# Recognition of an exposed strand and its flanking helices on an α/β-hydrolase

The target is an AB hydrolase-1 domain-containing protein from Actinomycetes. Its site consists of an accessible β-strand with neighbouring helices and loops, and the binder is a 65-residue minibinder. All structures and binding outcomes here are computed, not measured.

Target sequence: MPIRRRCEETRATWFERIVTRGGVRLSCRDWGGCGRPVVLLHGLAGHAGEWDTLAGALSPRYRVIAVDQRGHGASERFPREVSRAAYVADVVAVLDQLALHRPVLVGQSLGGHTAMLTAAAHPHLAHALVLVEAGPGGPNPRVQAEIGGWLDAWPTPFPSRESAVEFLGGGLVGEGWAAGLEERDGWWPCFDREIMVASLAEIAQRSFWDEWARITCPVLTVLGQSGIISPQESETMLRRLPVATAASVPGAGHDVHLERPAVLRHLIQEFLEENAAPRGPARRPGRGRDRGPGRLRGGGRHLQPPPPA

Starting binder sequence: MKEEIIEFIAELLSDYIGKPFNKKQEKKAFKKLRKKMKLPDEPYFRFNNEILKEFKKLLKEEAKK

Predicted starting complex, target first:
């Protein structure tokens, strides 16, 4: 993959959108289109460009928005707040300001955690939820020290882009990670180490099983064969939310979106086709309930369009 | 489906159930699960709580042999 999706080898297929919330600037990659919105949320220390291959493949059918979350990428690097609630409120602001109604929320790792909490806090907001290597488990009391140590081991600035690719895993994984670096007097991350560690404080201290159980939209959880979500956590997720489904991807680790983007695309498209608008054989009495005020009020009242300029 | 992928998925599902079964029992139970529930022959495996419950039942039946 090229480092820059806007490189001379391919025409640009996205443009930047800026969403500001409480003084925090959020940079989004808008892939255009008029289909159902799909919002893509990267993991900790990641960036919106990790989604470029998947987003390009989805954009013929969907309006794809990939977000640089607070503290990451081209967004505000030093936000004053990095609570889970702050990450969630940012997603809501992106949806509201870009007029993204009933989106599919797709998140990897910390971004999956953000997407999960958004769906739990706003039960009629999302059309569907896709988690990639993410779960509600906890407490994880060592996570801040472990991630801090991992970030401290990065030889920043990297002396070349090629050395960064090799260090960050090589191949497609290394290229995906390295695309998030900026060139100055060497190649630097677009995040602050202390902000990254601070963003994990709540996950270190508690679980989010109550939030998981409140989700009402369809859910797909995508797991790498060698990923970080334990079999026990995955079993608990399916048991506590029986409407959820899982998919295990052989040959993939934690970065499924970089390692197996074609498989992830297929899983997402298949899942969304299965959960499209009701078909003619919808023989359920729920058609009467679905035309009730809750759907109209929930969708319209939470995500009102911005006023005309 | 390649035999190694079958063994991988059978082992994966056994881990979710949390019971120690041997690989032969796991493989046989998964092959029966695929047929019984008409699961697709894909490079990944989709599952839900009902599939895990059925796999556990089939594993117990294999362990009795």
């Amino acid at each position: 993959m090229p480092i820059r999706r806007r490189c001379e080898e391919t025409r640009a297929t996205w443009f930047e959108r800026i969403v500001t919330r409480g003084g925090v600037r959020l940079s989004c990659r808008d892939w255009g289109g008029c289909g159902r919105p799909v919002v893509l949320l990267h993991g900790l220390a990641g960036h919106a460009g990790e989604w470029d291959t998947l987003a390009g493949a989805l954009s013929p059918r969907y309006r794809v928005i990939a977000v640089d979350q607070r503290g990451h990428g081209a967004s505000e690097r030093f936000p004053r707040e990095v609570s889970r609630a702050a990450y969630v409120a940012d997603v809501v602001a992106v949806l509201d300001q870009l007029a993204l109604h009933r989106p599919v929320l797709v998140g990897q790792s910390l971004g999956g955690h953000t997407a999960m909490l958004t769906a739990a806090a706003h039960p009629h907001l999302a059309h569907a939820l896709v988690l990639v290597e993410a779960g509600p488990g906890g407490p994880n009391p060592r996570v801040q020290a472990e991630i801090g140590g991992w970030l401290d081991a990065w030889p920043t600035p990297f002396p070349s882009r090629e050395s960064a690719v090799e260090f960050l895993g090589g191949g497609l994984v290394g290229e995906g990670w390295a695309a998030g670096l900026e060139e100055r007097d060497g190649w630097w991350p677009c995040f602050d180490r202390e902000i990254m560690v601070a963003s994990l404080a709540e996950i270190a201290q508690r679980s989010f099983w109550d939030e998981w159980a409140r989700i009402t939209c369809p859910v797909l959880t995508v797991l790498g064969q060698s990923g970080i979500i334990s079999p026990q956590e995955s079993e608990t997720m399916l048991r506590r939310l029986p409407v959820a489904t899982a998919a295990s991807v052989p040959g993939a680790g934690h970065d499924v979106h970089l390692e197996r983007p074609a498989v992830l695309r297929h899983l997402i498209q298949e899942f969304l086709e299965e959960n499209a608008a009701p078909r003619g054989p919808a023989r359920r009495p729920g058609r009467g309930r679905d035309r009730g005020p809750g759907r109209l009020r929930g969708g319209g009242r939470h995500l009102q369009p911005p006023p005309p300029a | 489906m390649k035999e190694e992928i079958i063994e991988f998925i059978a082992e994966l599902l056994s881990d979710y159930i949390g019971k120690p079964f041997n690989k032969k029992q796991e493989k046989k139970a998964f092959k029966k699960l695929r047929k019984k529930m008409k699961l697709p022959d894909e490079p990944y495996f989709r599952f839900n709580n009902e599939i895990l419950k059925e796999f556990k039942k089939l594993l117990k039946e294999e362990a009795k042999k």

Residues numbered up to 65 belong to the binder; those numbered above 200 belong to the target. In the starting model, the binder's short strand pairs with the target's through backbone hydrogen bonds from F45 to S248 and from F47 to A246. On one side, Y44 and R46 meet the target helix carrying L267, E270 and E274. Binder helix 1 sets F8 against Q225 and Y16 against E235, while helix 3 rests on L238.

Each round edits the best design so far, called the incumbent, and is judged against it.

## Helix 1 and the paired strand

In round 1, binding to the target, given Y16M, is predicted to rise sharply. The tyrosine rests only on E235, whereas methionine lies along P231, S234 and E235, and neighbouring D15 gains a backbone hydrogen bond to Q232. A slender, flexible side chain plausibly follows this helical surface better than a rigid ring. Y16M is carried forward.

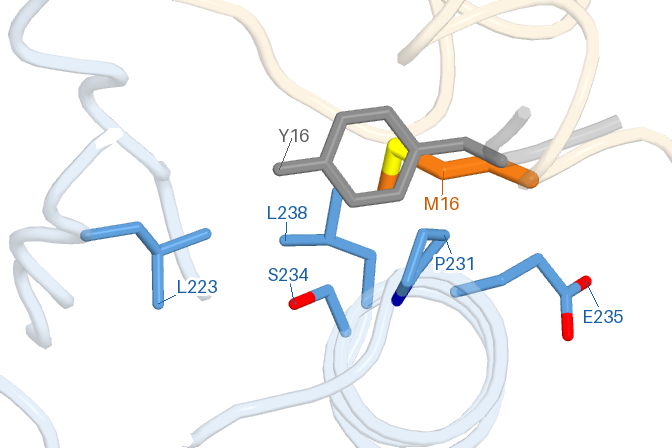
Y16M beside target P231, S234 and E235, with the old side chain in gray, the new one in orange and target residues in blue. These views use one predicted model apiece and draw its polar contacts as dashes; some don't hold up in repeat predictions, and the text doesn't count them.

Introduced into the incumbent in round 2, F8L+R46Y+N48Y produces a large predicted loss in binding. In the incumbent, F8 covers Q225 and P250, R46 lies on L267 and forms salt bridges with E270 and E274, and N48 only grazes the target. The variant cannot be placed reliably, so its contacts are unknown. Tyrosine cannot supply arginine's charge, which may be part of the cost. The edits are dropped.

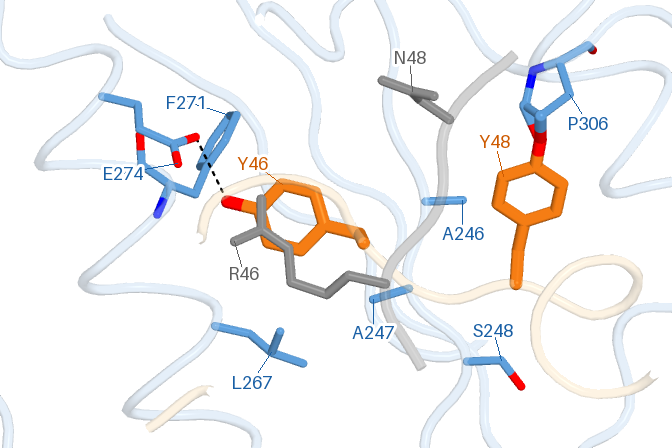
R46Y and N48Y near target A246, L267, F271 and E274.

The M16Y+F45L+R46L variant of round 3 is predicted to associate far less readily than the incumbent, and is set aside. The binder shifts, the restored tyrosine finds no lasting contact, and D15 loses its hold on P231 and Q232. L45 keeps the backbone bond to S248. L46 touches A247 and L267 but cannot pair with the glutamates. Damage at positions 16 and 46 could each contribute.

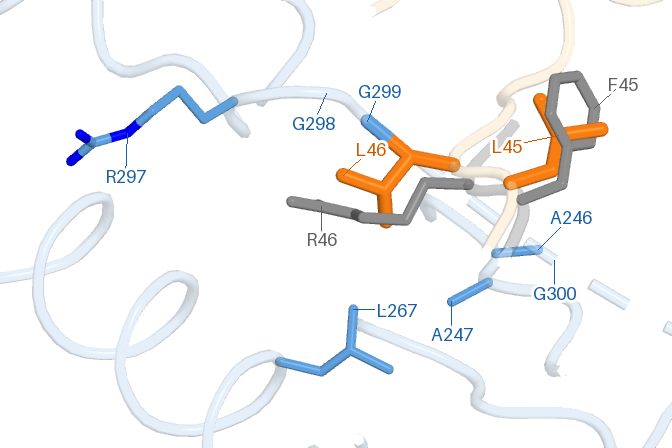
R46L and F45L near target A246, A247 and L267.

## The loop and the strand's flanks

In round 4, I5D+E42K+N49K probably improves binding, according to the prediction. Binder E42 sits close to the like-charged E270, and lysine turns that repulsion into a salt bridge. D5 rests on P250 as isoleucine did, while K49 merely brushes L238, R239 and P242, where asparagine lay against L238. I9 also gains contact with P250, and P43 with V263. The charge reversal is the most natural explanation, though it is not tested alone. All three edits enter the incumbent.

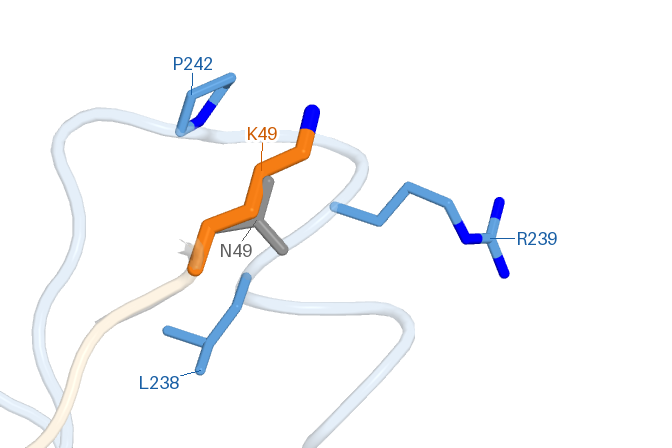
N49K beside target L238, R239 and P242.

In round 5, given D5I+D15P+F45L+R46V, predicted binding drops steeply. Valine is short and uncharged, so it forfeits the salt bridges of R46 and only skims L267 and the target strand. Proline, generally awkward within a helix, loses the bond from position 15 to Q232. I5 makes no stable contact, although L45 preserves the strand pairing. The losses are spread across the interface, and the incumbent stands.

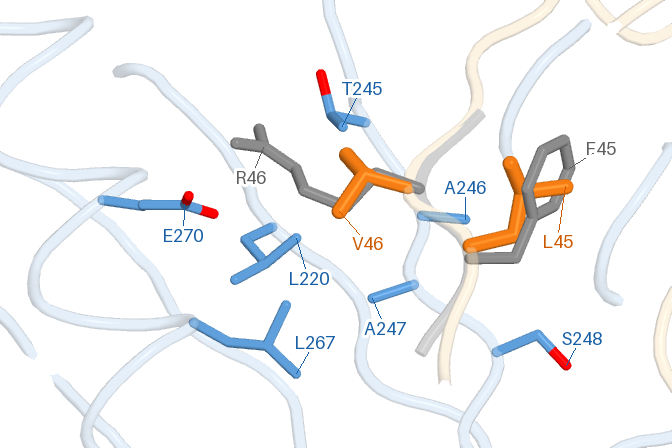
R46V and F45L near target A246, S248, L267 and E270.

## Aromatic side chains on the helix and strand

Introduced alone in round 6, F8Y produces essentially no net change in predicted binding. The ring still covers Q225 and P250, and its new hydroxyl forms a hydrogen bond with S248. Such a bond replaces bonds to water, which may explain why it brings no clear advantage. The incumbent keeps F8.

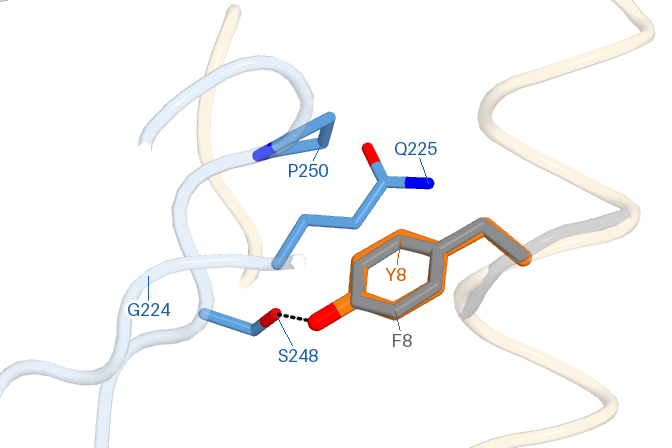
F8Y beside target Q225, S248 and P250.

The F47L variant of round 7 is expected to associate far less readily than the incumbent. Leucine retains the backbone bond to A246 but loses the ring's packing against L238 and A246. Farther away, D5 and I9 leave P250 and P43 leaves V263, although R46 gains contact with L220. This single edit suggests that strand pairing is not enough: the broad phenyl ring appears to help seat the whole binder. F47 stays.

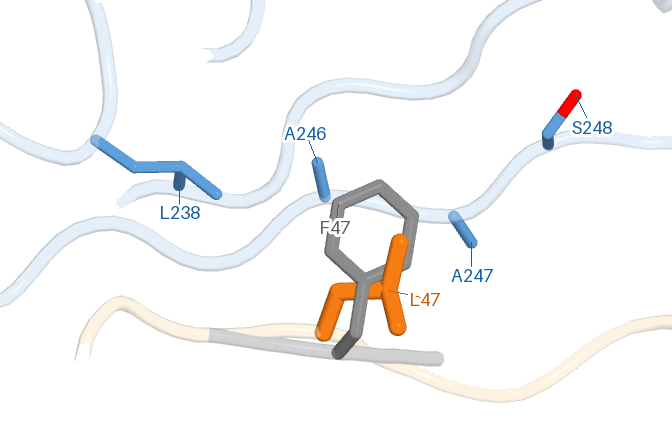
F47L beside target L238, A246, A247 and S248.

In round 8, F8S+D15W+M16Y probably impairs binding, and by a wide computed margin. Serine hydrogen-bonds to Q225 but no longer reaches P250. Tryptophan stays on P231 without the backbone bond to Q232. Y16 touches S234 and E235 and hydrogen-bonds to S234, yet gives up methionine's contact with P231. New polar bonds seem a poor exchange for packing on the target's prolines, and nothing is retained.

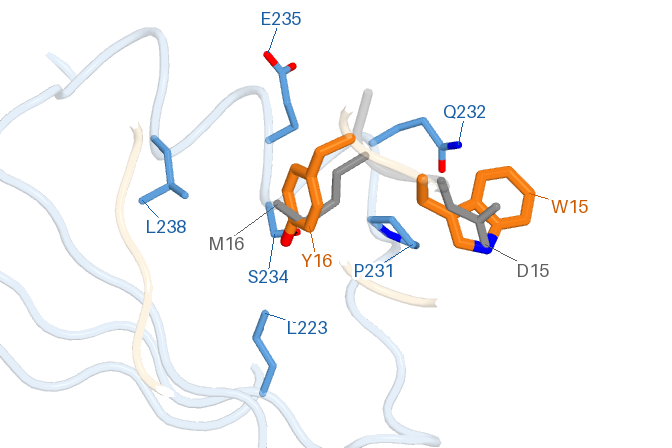
M16Y and D15W near target P231, Q232, S234 and E235.

In round 9, modelled binding with Y44I+R46H+F47Y+K49R falls heavily. In the incumbent, Y44 lies on V263 and L267 and hydrogen-bonds to E270; isoleucine makes only glancing contacts. H46 touches A247 without salt bridges, Y47 leaves L238 and A246 and scarcely reaches P250, and R49 has no settled partner. The binder moves, and helix 1 loses contacts with P231 and P250. No single edit can be blamed, and all are discarded.

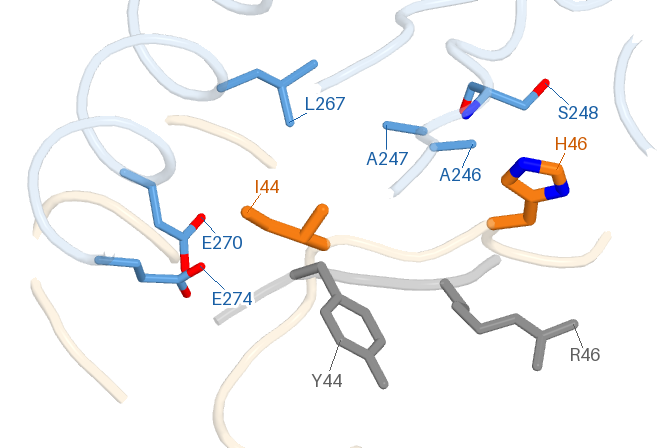
Y44I and R46H near target A247, L267, E270 and E274, with the old binder laid onto the new pose.

## Charges around the interface

Introduced in round 10, D5E+F8R+L52W produces a large loss in computed binding. E5 keeps the contact with P250, but R8 touches only Q225, where phenylalanine also covered P250. W52 leans on E235, whereas leucine lightly touched L238. L12 and P43 lose their respective contacts with P231 and V263. Removing the ring or adding bulk to helix 3 may disturb the fit, and the incumbent is unchanged.

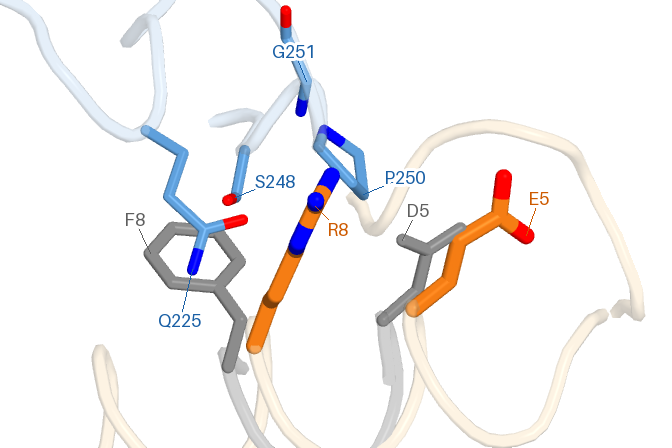
F8R and D5E near target Q225, S248 and P250.

The K27T+R46P+K49E+K53E variant of round 11 is predicted to associate much less readily, and is not kept. Proline still touches L267, but it lacks the salt bridges of R46 and generally suits a strand poorly. E49 brings a negative charge close to E235. Positions 27 and 53 have no persistent target contact before or after. The binder shifts, gaining a hydrogen bond from K42 to H266 while I9 and P43 lose their packing. A more negative binder plausibly suits this acidic site less well.

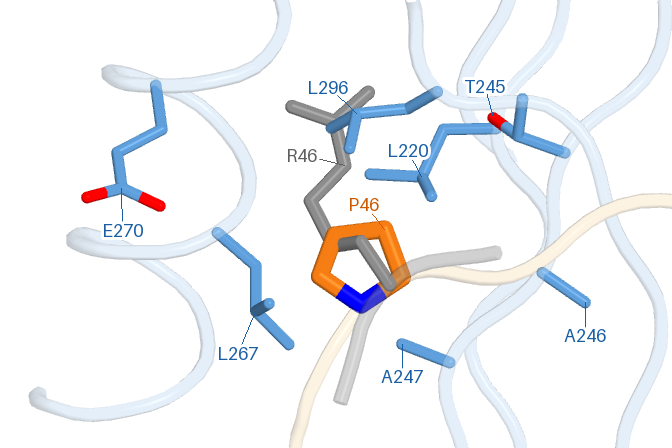
R46P near target A246, A247, L267 and E270.

In round 12, D5Q+P43K+F45N+R46K is expected to impair binding severely. The replaced residues supply packing on P250 and V263, the backbone bond to S248 and the salt bridges to E270 and E274. No dependable arrangement emerges for the variant, so contacts cannot explain the result. Keeping a positive charge at position 46 is evidently not sufficient in this combination. The incumbent remains.

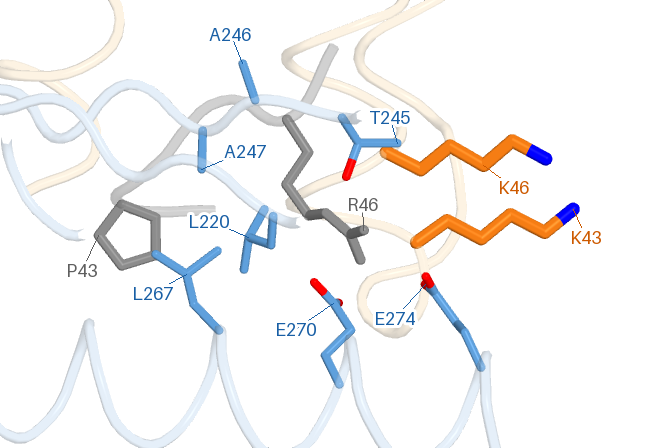
R46K and P43K near target L267, E270 and E274, with the variant laid onto the earlier design's pose.

## Helix 1 and the scaffold behind it

In round 13, binding, given F8Y+N22T+L39I+L59A, is predicted to rise. Y8 again keeps the packing on Q225 and P250 and adds a hydrogen bond to S248, while D15 loses its bond to Q232. The other edited positions have no consistent contact with the target in either design. Since F8Y alone is about neutral, the contacts do not explain the gain; an effect on the binder's own fold is possible. All four edits are carried forward.

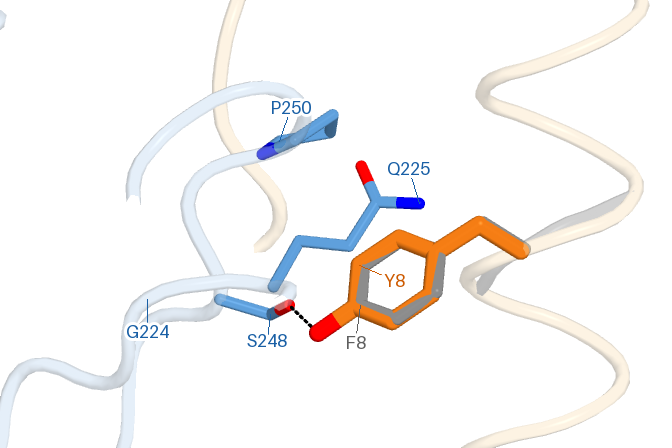
F8Y beside target G224, Q225, S248 and P250.

Introduced into this new incumbent in round 14, L12N+M16F+P43E produces a large predicted loss and is rejected. Beforehand, L12 and M16 both rest on P231, and P43 on V263. The variant's placement is too uncertain to interpret. A polar residue at 12, a rigid ring at 16 and an acid near an acidic helix are all possible causes.

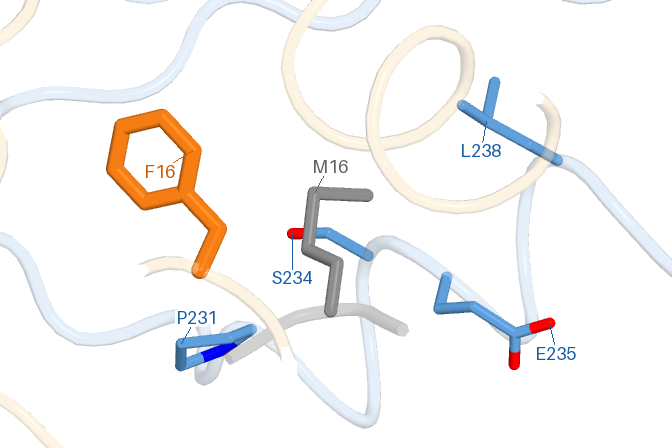
M16F near target P231, S234 and E235, with the variant laid onto the earlier design's pose.

## From the loop into the strand

The P43L+F45M+F47L+L52F variant of round 15 is modelled as associating far less readily than the incumbent. It too lacks a trustworthy bound structure, so the fate of the contacts with V263, S248, L238 and A246 is unknown. F47L is costly by itself in round 7 and may account for much of the loss. Every replacement is hydrophobic, which suggests that shape matters as well as nonpolar character. None is adopted.

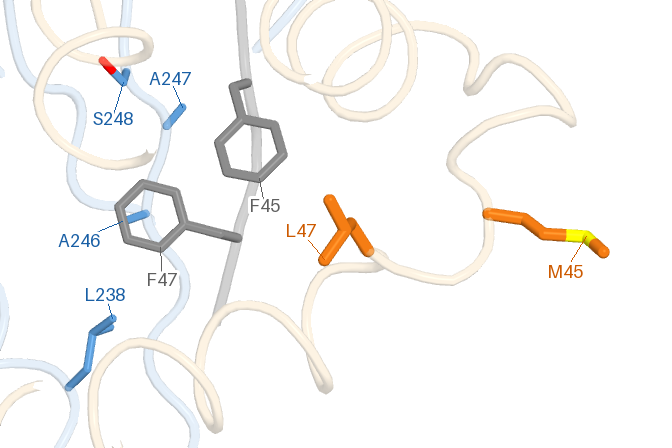
F47L and F45M near target L238, A246 and S248, with the variant laid onto the earlier design's pose.

In round 16, Y8M+Y44F+F45V probably impairs binding, with a large predicted effect. M8 keeps Q225 but loses P250 and the hydrogen bond to S248. F44 lies on V263, H266 and L267 but has no hydroxyl to offer E270. V45 maintains the backbone pairing. Reduced coverage of P250 and the missing bond to E270 are both plausible costs, and the incumbent holds.

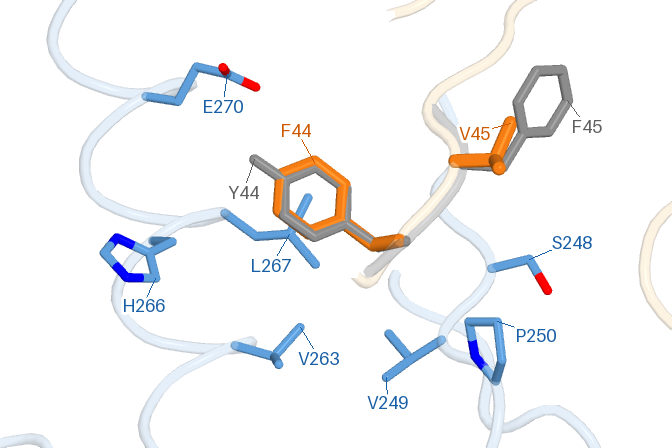
Y44F and F45V near target S248, V263, H266, L267 and E270.

In round 17, given M16R+K42Y+P43I, predicted binding drops sharply. R16 touches P231 and hydrogen-bonds to S234, but loses methionine's packing on E235 and forms no salt bridge with it. Y42 replaces the salt bridge to E270 with a hydrogen bond, while I43 still meets V263. D5 and I9 come away from P250, and L12 moves from P231 to S248. A poorer seat for helix 1 and weaker charge pairing may both contribute. The edits are dropped.

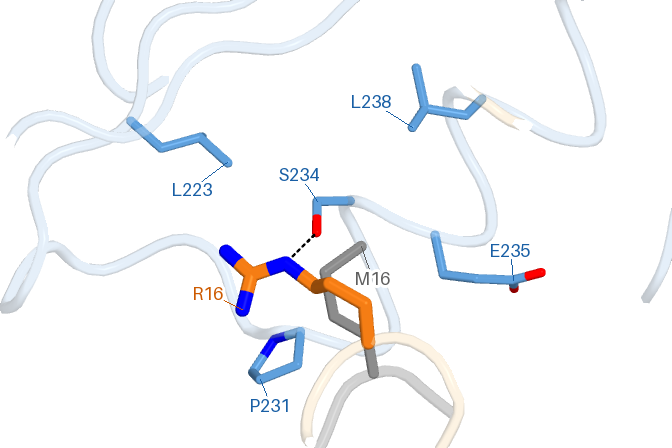
M16R beside target P231, S234, E235 and L238.

## The assembled interface

The best design is the incumbent from round 13, which carries I5D+F8Y+Y16M+N22T+L39I+E42K+N49K+L59A. It is predicted to bind far better than the starting design, and its interface is modelled with confidence.

Final binder sequence: MKEEDIEYIAELLSDMIGKPFTKKQEKKAFKKLRKKMKIPDKPYFRFNKEILKEFKKLAKEEAKK

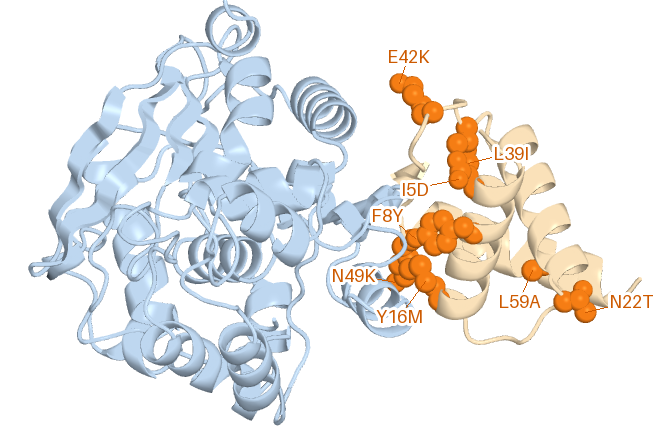
The whole final complex, with the target in pale blue, the binder in pale orange and side chains that differ from the start as orange spheres.

The predictions favor a binder that pairs its backbone at positions 45 and 47 with target S248 and A246, then supports that pairing with closely fitting side chains. The clearest evidence comes from single edits: phenylalanine at 47, against L238 and A246, is strongly preferred to leucine, and methionine at 16, along P231, S234 and E235, is strongly preferred to tyrosine. At position 8, either phenylalanine or tyrosine serves to span Q225 and P250.

Toward the target's acidic helix, the favored arrangement is K42 paired with E270, R46 reaching across L267 to E270 and E274, and Y44 combining nonpolar packing with a hydrogen bond to E270. P43 on V263, L12 and D15 on P231, and D5 and I9 on P250 complete the surface. These preferences rest on combined edits and modelled contacts, so they are less certain.

The predictions disfavor variants that replace R46 or F47, remove the ring at 8, put a ring or arginine at 16, or bring acidic side chains close to E235 or E270. Across these rounds, an added hydrogen bond appears to be no substitute for well-fitted packing and complementary charge.